# Side-chain replacements in a minibinder against a putative ubiquitin-related domain

An exposed valine, set on a helix between two arginines, marked the site studied here, offering a nonpolar foothold amid charged side chains. The target was a putative ubiquitin-related domain-containing protein from Asteroideae, possibly a single domain of it, and the binder was a helical minibinder of 90 residues.

Target sequence: MGSPLVPVKLENENEINLKVVSQLNELDQYFRVKRDEPMQQLMIRWSVRADVQDYRTCRFLFDGKRVDEKKTPKELKMEDGDSIDVFTELIGG

Starting binder: QSILEEVLLSEGDFSRSLIERAFEQVRRELEELEELLEEGGGSEESRQRLEMFRTQFQAFRQALENSDPEILREEIRLFIRKFLRFIRSQ

A model of the two together, with the target as the first chain:
Amino acid sequence: MGSPLVPVKLENENEINLKVVSQLNELDQYFRVKRDEPMQQLMIRWSVRADVQDYRTCRFLFDGKRVDEKKTPKELKMEDGDSIDVFTELIGG
Amino acid sequence: QSILEEVLLSEGDFSRSLIERAFEQVRRELEELEELLEEGGGSEESRQRLEMFRTQFQAFRQALENSDPEILREEIRLFIRKFLRFIRSQ
């Protein structure tokens, strides 16, 4: 994917903003993502911000359904401003 | 460490070359710290945090093969900052 020379706007062909909601972060986290990249990218990025060792120990839900990390936002029909819920396993107990 | 600090102080676009050099430094530091902790020099907390950094580092390497470093910019900087704080505390 080359660098775009055209200004990028919301709802453009390739990028959207997604909100991630979790109790581990006091504030909702927003990520600008490419619609054609696997959700794994977002999960990794979220785990760094949340100080979570391995995103695979978490469940990411979109519209109540588990998000397959190998699927893209485009394949999952995600749109700009959509929200993803994250639930983590209990640590230490 | 100077390359890791360069990433933190960068105000411009991340070049792939800069990130590759920084990640090579991270790899070396992780290996050295792993050896140190294997010799019984670290707490259980330090070993757990080392494992966290190792796992996240591997995930970042995989992500960079598939993404423009600029889209990962905030997360790369945060990871490097946390990593530097961790190794300095050891």
């Amino acid at each position: 994917m080359g660098s775009p020379l055209v200004p990028v706007k919301l709802e453009n062909e390739n990028e959207i903003n997604l909100k991630v909601v979790s109790q581990l972060n006091e504030l909702d986290q927003y990520f600008r993502v490419k619609r054609d990249e696997p959700m794994q990218q977002l999960m990794i990025r979220w785990s760094v911000r949340a100080d979570v060792q391995d995103y695979r120990t978490c469940r990411f839900l979109f519209d109540g359904k588990r998000v397959d990390e190998k699927k893209t936002p485009k394949e999952l029909k995600m749109e700009d401003g959509d929200s993803i819920d994250v639930f983590t396993e209990l640590i230490g107990g | 460490q100077s390359i890791l600090e360069e990433v933190l102080l960068s105000e411009g676009d991340f070049s792939r070359s800069l990130i590759e050099r920084a990640f090579e430094q991270v790899r070396r530091e992780l290996e050295e710290l792993e050896e140190l902790l294997e010799e019984g020099g670290g707490s259980e907390e330090s070993r757990q945090r080392l494992e966290m950094f190792r796992t996240q580092f591997q995930a970042f390497r995989q992500a960079l093969e598939n993404s423009d470093p600029e889209i990962l910019r905030e997360e790369i900087r945060l990871f490097i900052r946390k990593f530097l704080r961790f190794i300095r505390s050891q």

All structures were modelled, and every effect described reflects a computed assessment of the interface rather than a measurement. Initially, binder helices 3 and 4 met around target V48, with helix 4 also pairing with target R45, R49 and D51. Each variant was built from the current lead and compared with it. All replacements refer to the binder.

## 1. A59→L + E74→K + L78→K

This variant was predicted to be damaging, and no reliable binding pose emerged. A59 had rested against target I44, E74 had paired with target R49, and L78 had covered target V48 and R49. Lysines beside that arginine may have introduced repulsion, although the replacements were not separated.

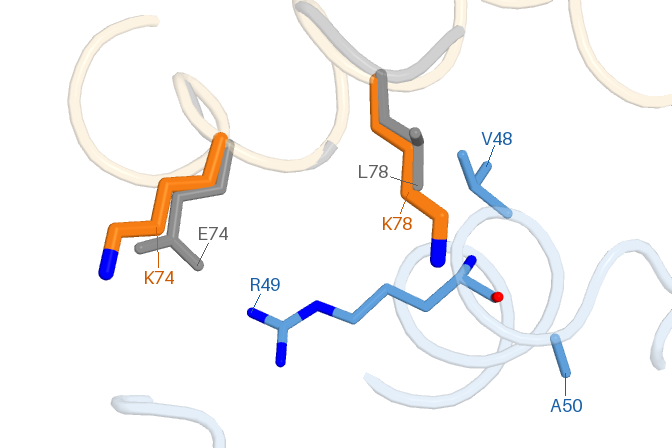
E74→K + L78→K overlaid on the earlier pose near target V48, R49 and A50, with old side chains gray, new ones orange and target residues blue. In every panel, a dashed line is a polar contact in that particular model; the discussion ignores those that don't recur across predictions.

## 2. K82→Y

Tyrosine here was predicted to be harmful, leaving the binder's placement uncertain. K82 had formed a salt bridge with target D51 and a hydrogen bond to the target's V48 backbone. A neutral ring cannot supply that charge pairing, a likely reason for the loss.

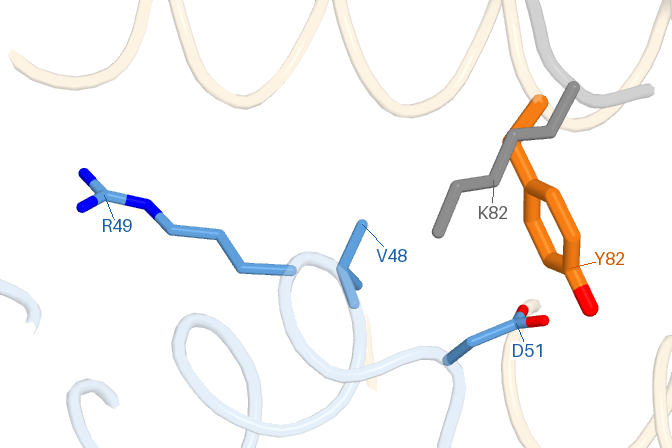
K82→Y overlaid on the earlier pose near target V48, R49 and D51.

## 3. M52→S

The change to serine was predicted to be damaging and gave no dependable pose. M52 had lain against target Q53, and serine probably offered too little nonpolar surface to take its place.

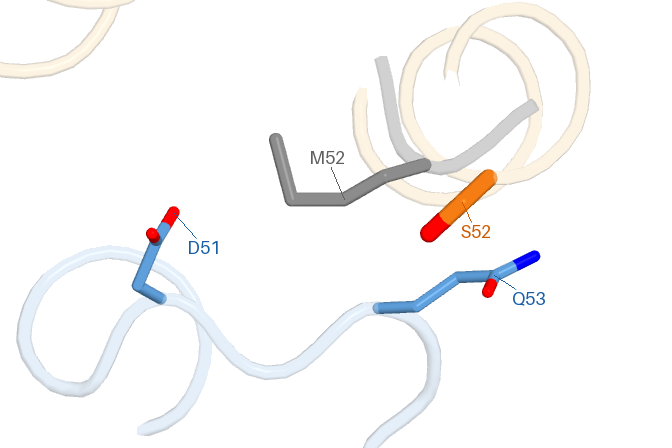
M52→S overlaid on the earlier pose near target D51 and Q53.

## 4. A59→D + L72→F

Predicted to be highly advantageous, this variant became the current lead. D59 kept alanine's contact with target I44, reached target Y55 and formed a salt bridge with target R56, despite the like charge of target D54 nearby. F72 extended leucine's contact with target R45 to Q41, and binder F60 now reached target I44. Charge pairing and broader packing may each have contributed.

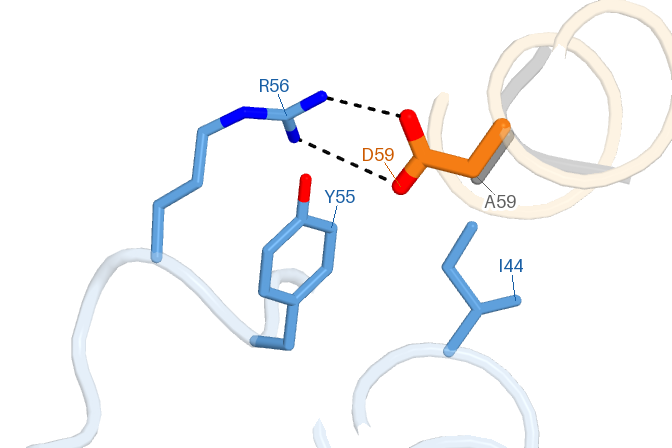
A59→D with target I44, Y55 and R56.

## 5. S67→Y

This loop replacement was predicted to be tolerated, with little net change, and was not retained. Serine's hydrogen bonds to target E37 and Q41 gave way to ring packing against target P38 and Q41. Binder T55 gained a hydrogen bond to target Q53, while binder I71 left target K34. Gains and losses appeared to balance.

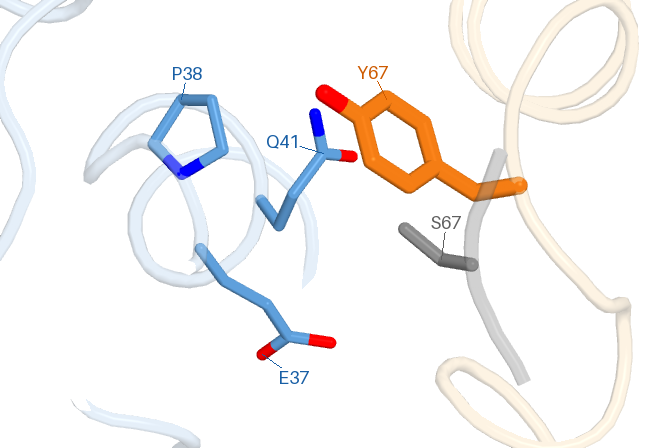
S67→Y with target E37, P38 and Q41.

## 6. S67→D + E75→Q + K82→H

The combination was predicted to be severely damaging, with no trustworthy pose. E75 had formed salt bridges with target R45 and R49, and K82 with target D51, which glutamine and a mostly neutral histidine would be unlikely to maintain. Aspartate also put negative charge where S67 had bonded to target E37.

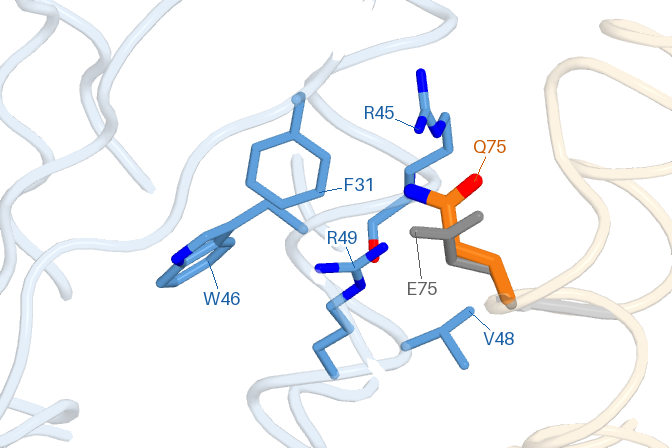
E75→Q overlaid on the earlier pose near target R45, V48 and R49.

## 7. T55→E + Q56→I + L78→I

These replacements were predicted to be very harmful. Q56 had touched target V48 and hydrogen-bonded to the target's V52 backbone, whereas I56 only packed against target V52 and Q53. Position 55 shifted from target D54 to Q53, I78 touched target R49 but not V48, and binder S67 lost its bond to target Q41. Weaker anchoring around V48 was a plausible cause.

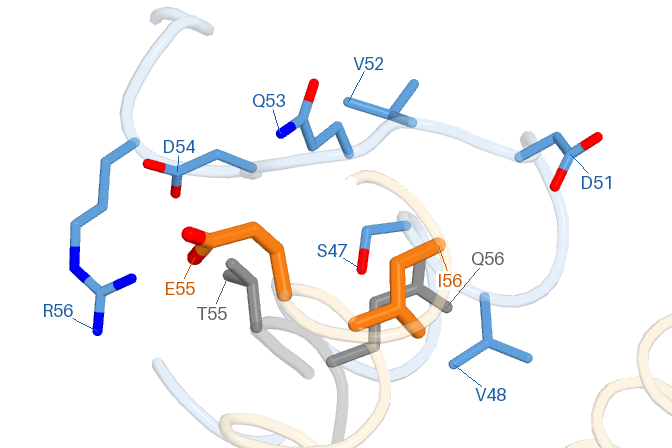
T55→E + Q56→I with target V48, V52, Q53 and D54.

## 8. F53→L + F60→L + S67→Y

This set was predicted to be helpful and became the current lead. Position 53 had no persistent target contact before or after, and L60 kept target V48 while giving up I44. Y67 again replaced serine's bonds with packing on target P38 and Q41, now adding a hydrogen bond to target Q40. The changes at binder T55 and I71 seen in variant 5 recurred. Since tyrosine alone had been neutral, one or both leucines probably mattered, perhaps by adjusting how the helices sat.

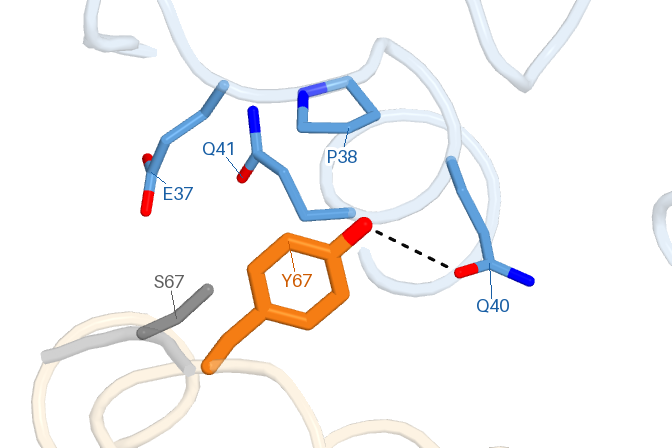
S67→Y with target E37, P38, Q40 and Q41.

## 9. F72→Y + L78→I

The pair was predicted to be harmless but brought no clear gain, so the lead stood. Y72 kept target Q41 and R45 but lost the I44 contact that F72 had by then acquired. I78 still covered target V48, and binder I71 regained target K34. Similar side chains apparently served similar roles.

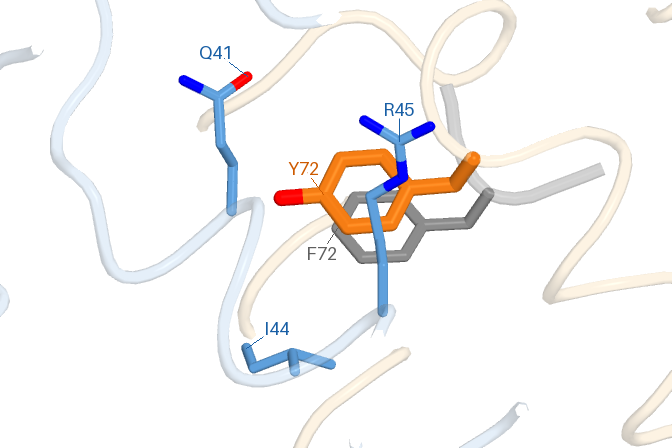
F72→Y with target Q41, I44 and R45.

## 10. Q62→V + A63→G + L78→M

A strongly damaging effect was predicted. Methionine gave up leucine's packing on target V48 and only grazed target R49, while positions 62 and 63 remained marginal contacts. Hydrogen bonds from binder T55 to target Q53 and from binder Q56 to the target's S47 backbone disappeared. Poorer coverage of V48, or glycine loosening helix 3, could have been responsible.

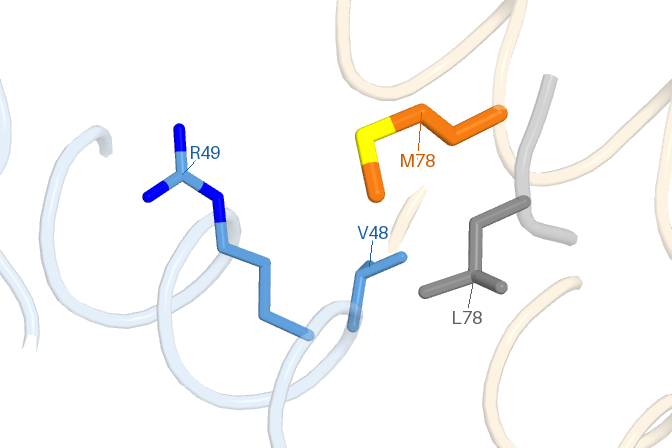
L78→M with target V48 and R49.

## 11. E51→Q + F72→Y + E74→S

This variant was predicted to be very harmful. S74 lost glutamate's salt bridge with target R49, Y72 again lacked target I44, and position 51 still only brushed target Q53. Binder T55 lost its bond to target Q53, and binder I71 its packing on target R45. Because Y72 had been tolerated in variant 9, the missing salt bridge was the likeliest explanation, though it was not isolated.

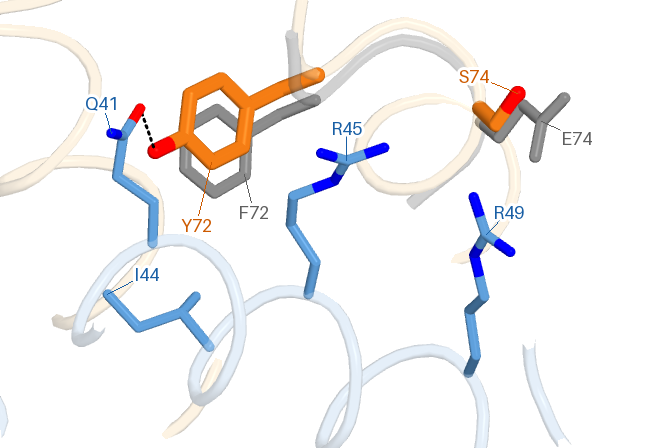
F72→Y + E74→S with target Q41, I44, R45 and R49.

## 12. M52→T

Threonine was predicted to be advantageous and was carried forward. Like methionine, it lay against target Q53, so the contacts did not explain the gain. Its methyl group may have preserved packing that serine could not, although serine was tried in an earlier background.

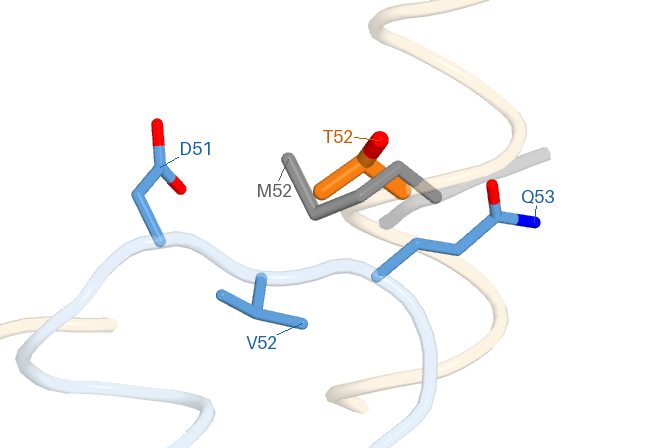
M52→T with target D51, V52 and Q53.

## 13. G40→R

Arginine was predicted to be tolerated, with essentially no effect, and was not adopted. Neither residue at this helix 2 position held a contact with the target.

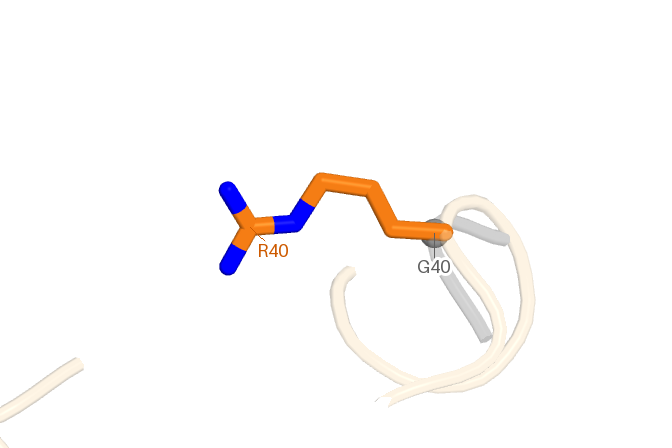
G40→R, with no target residue close enough to draw.

## 14. V26→A

The smaller side chain was predicted to be harmless, and the lead was unchanged. Valine and alanine, also on helix 2, both lacked lasting target contacts.

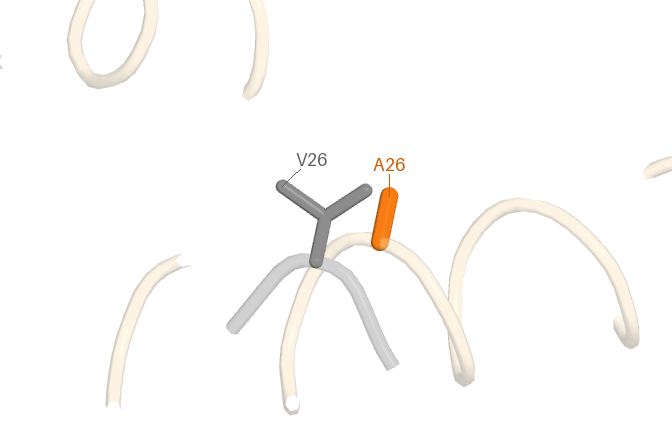
V26→A, with no target residue near enough to show.

## 15. L60→E + Y67→M

Together these were predicted to be severely damaging, and no reliable pose was found. Glutamate put a charge where L60 had met nonpolar target V48. Methionine lacked the ring that had rested on target P38 and Q41 and the hydroxyl suited to bonding with target Q40. Either could have contributed.

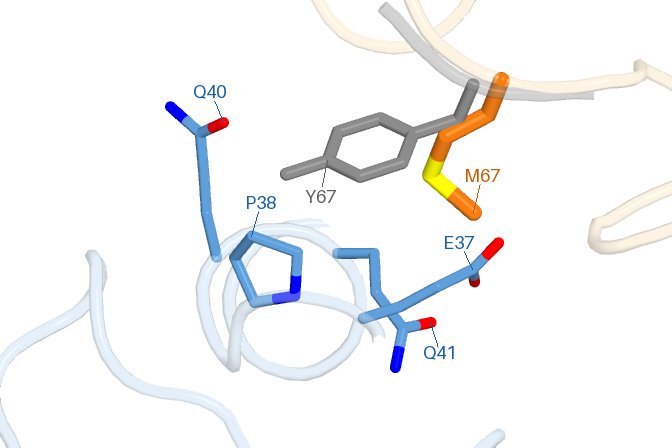
Y67→M overlaid on the earlier pose near target E37, P38, Q40 and Q41.

## 16. Q48→H + Q56→R + L78→E

The variant was predicted to be highly harmful and could not be placed with confidence. Binder Q48 had hydrogen-bonded to target Q53, and binder Q56 to the backbone of target S47 and V52. Both Q56 and L78 had touched target V48, so surrounding that valine with charges was probably unfavorable.

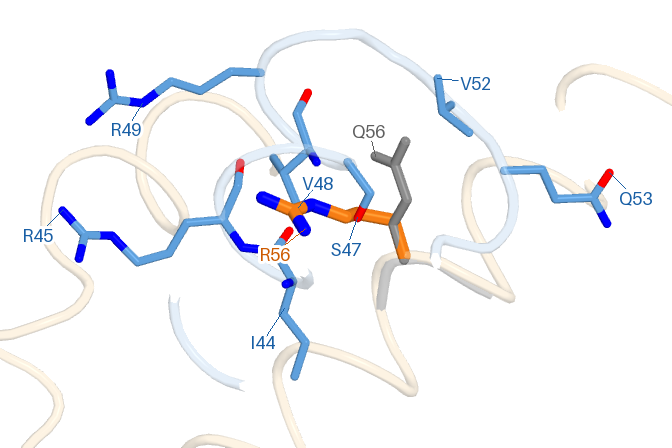
Q56→R overlaid on the earlier pose near target S47, V48, V52 and Q53.

## Final design and requirements of the site

Variant 12 was the best overall, carrying M52→T + F53→L + A59→D + F60→L + S67→Y + L72→F. Its interface was confidently modelled and predicted to be far better than the starting one.

Final binder: QSILEEVLLSEGDFSRSLIERAFEQVRRELEELEELLEEGGGSEESRQRLETLRTQFQDLRQALENYDPEIFREEIRLFIRKFLRFIRSQ

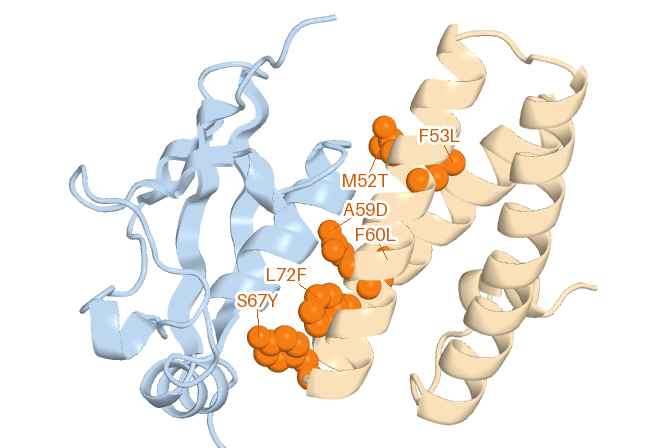
The final complex, with the target pale blue, the binder pale orange and side chains that differ from the start as orange spheres.

The predictions favored nonpolar cover for target V48, supplied by binder L60 and by leucine or isoleucine at 78, alongside binder Q56 bonding to the target backbone. Around this center they favored complementary charges: binder E75 and E74 for the target's R45 and R49, binder K82 for target D51, and binder D59 for target R56. At the edges, they favored an aromatic ring at binder 72 against target Q41 and R45, binder Y67 over target P38, and binder T52 against target Q53. Several of these preferences rested on combined replacements.

The predictions argued against placing new charges at binder 56, 60 or 78, removing the salt bridges of helix 4, or reducing binder 52 to serine. The replacements tried on helix 2 made little difference.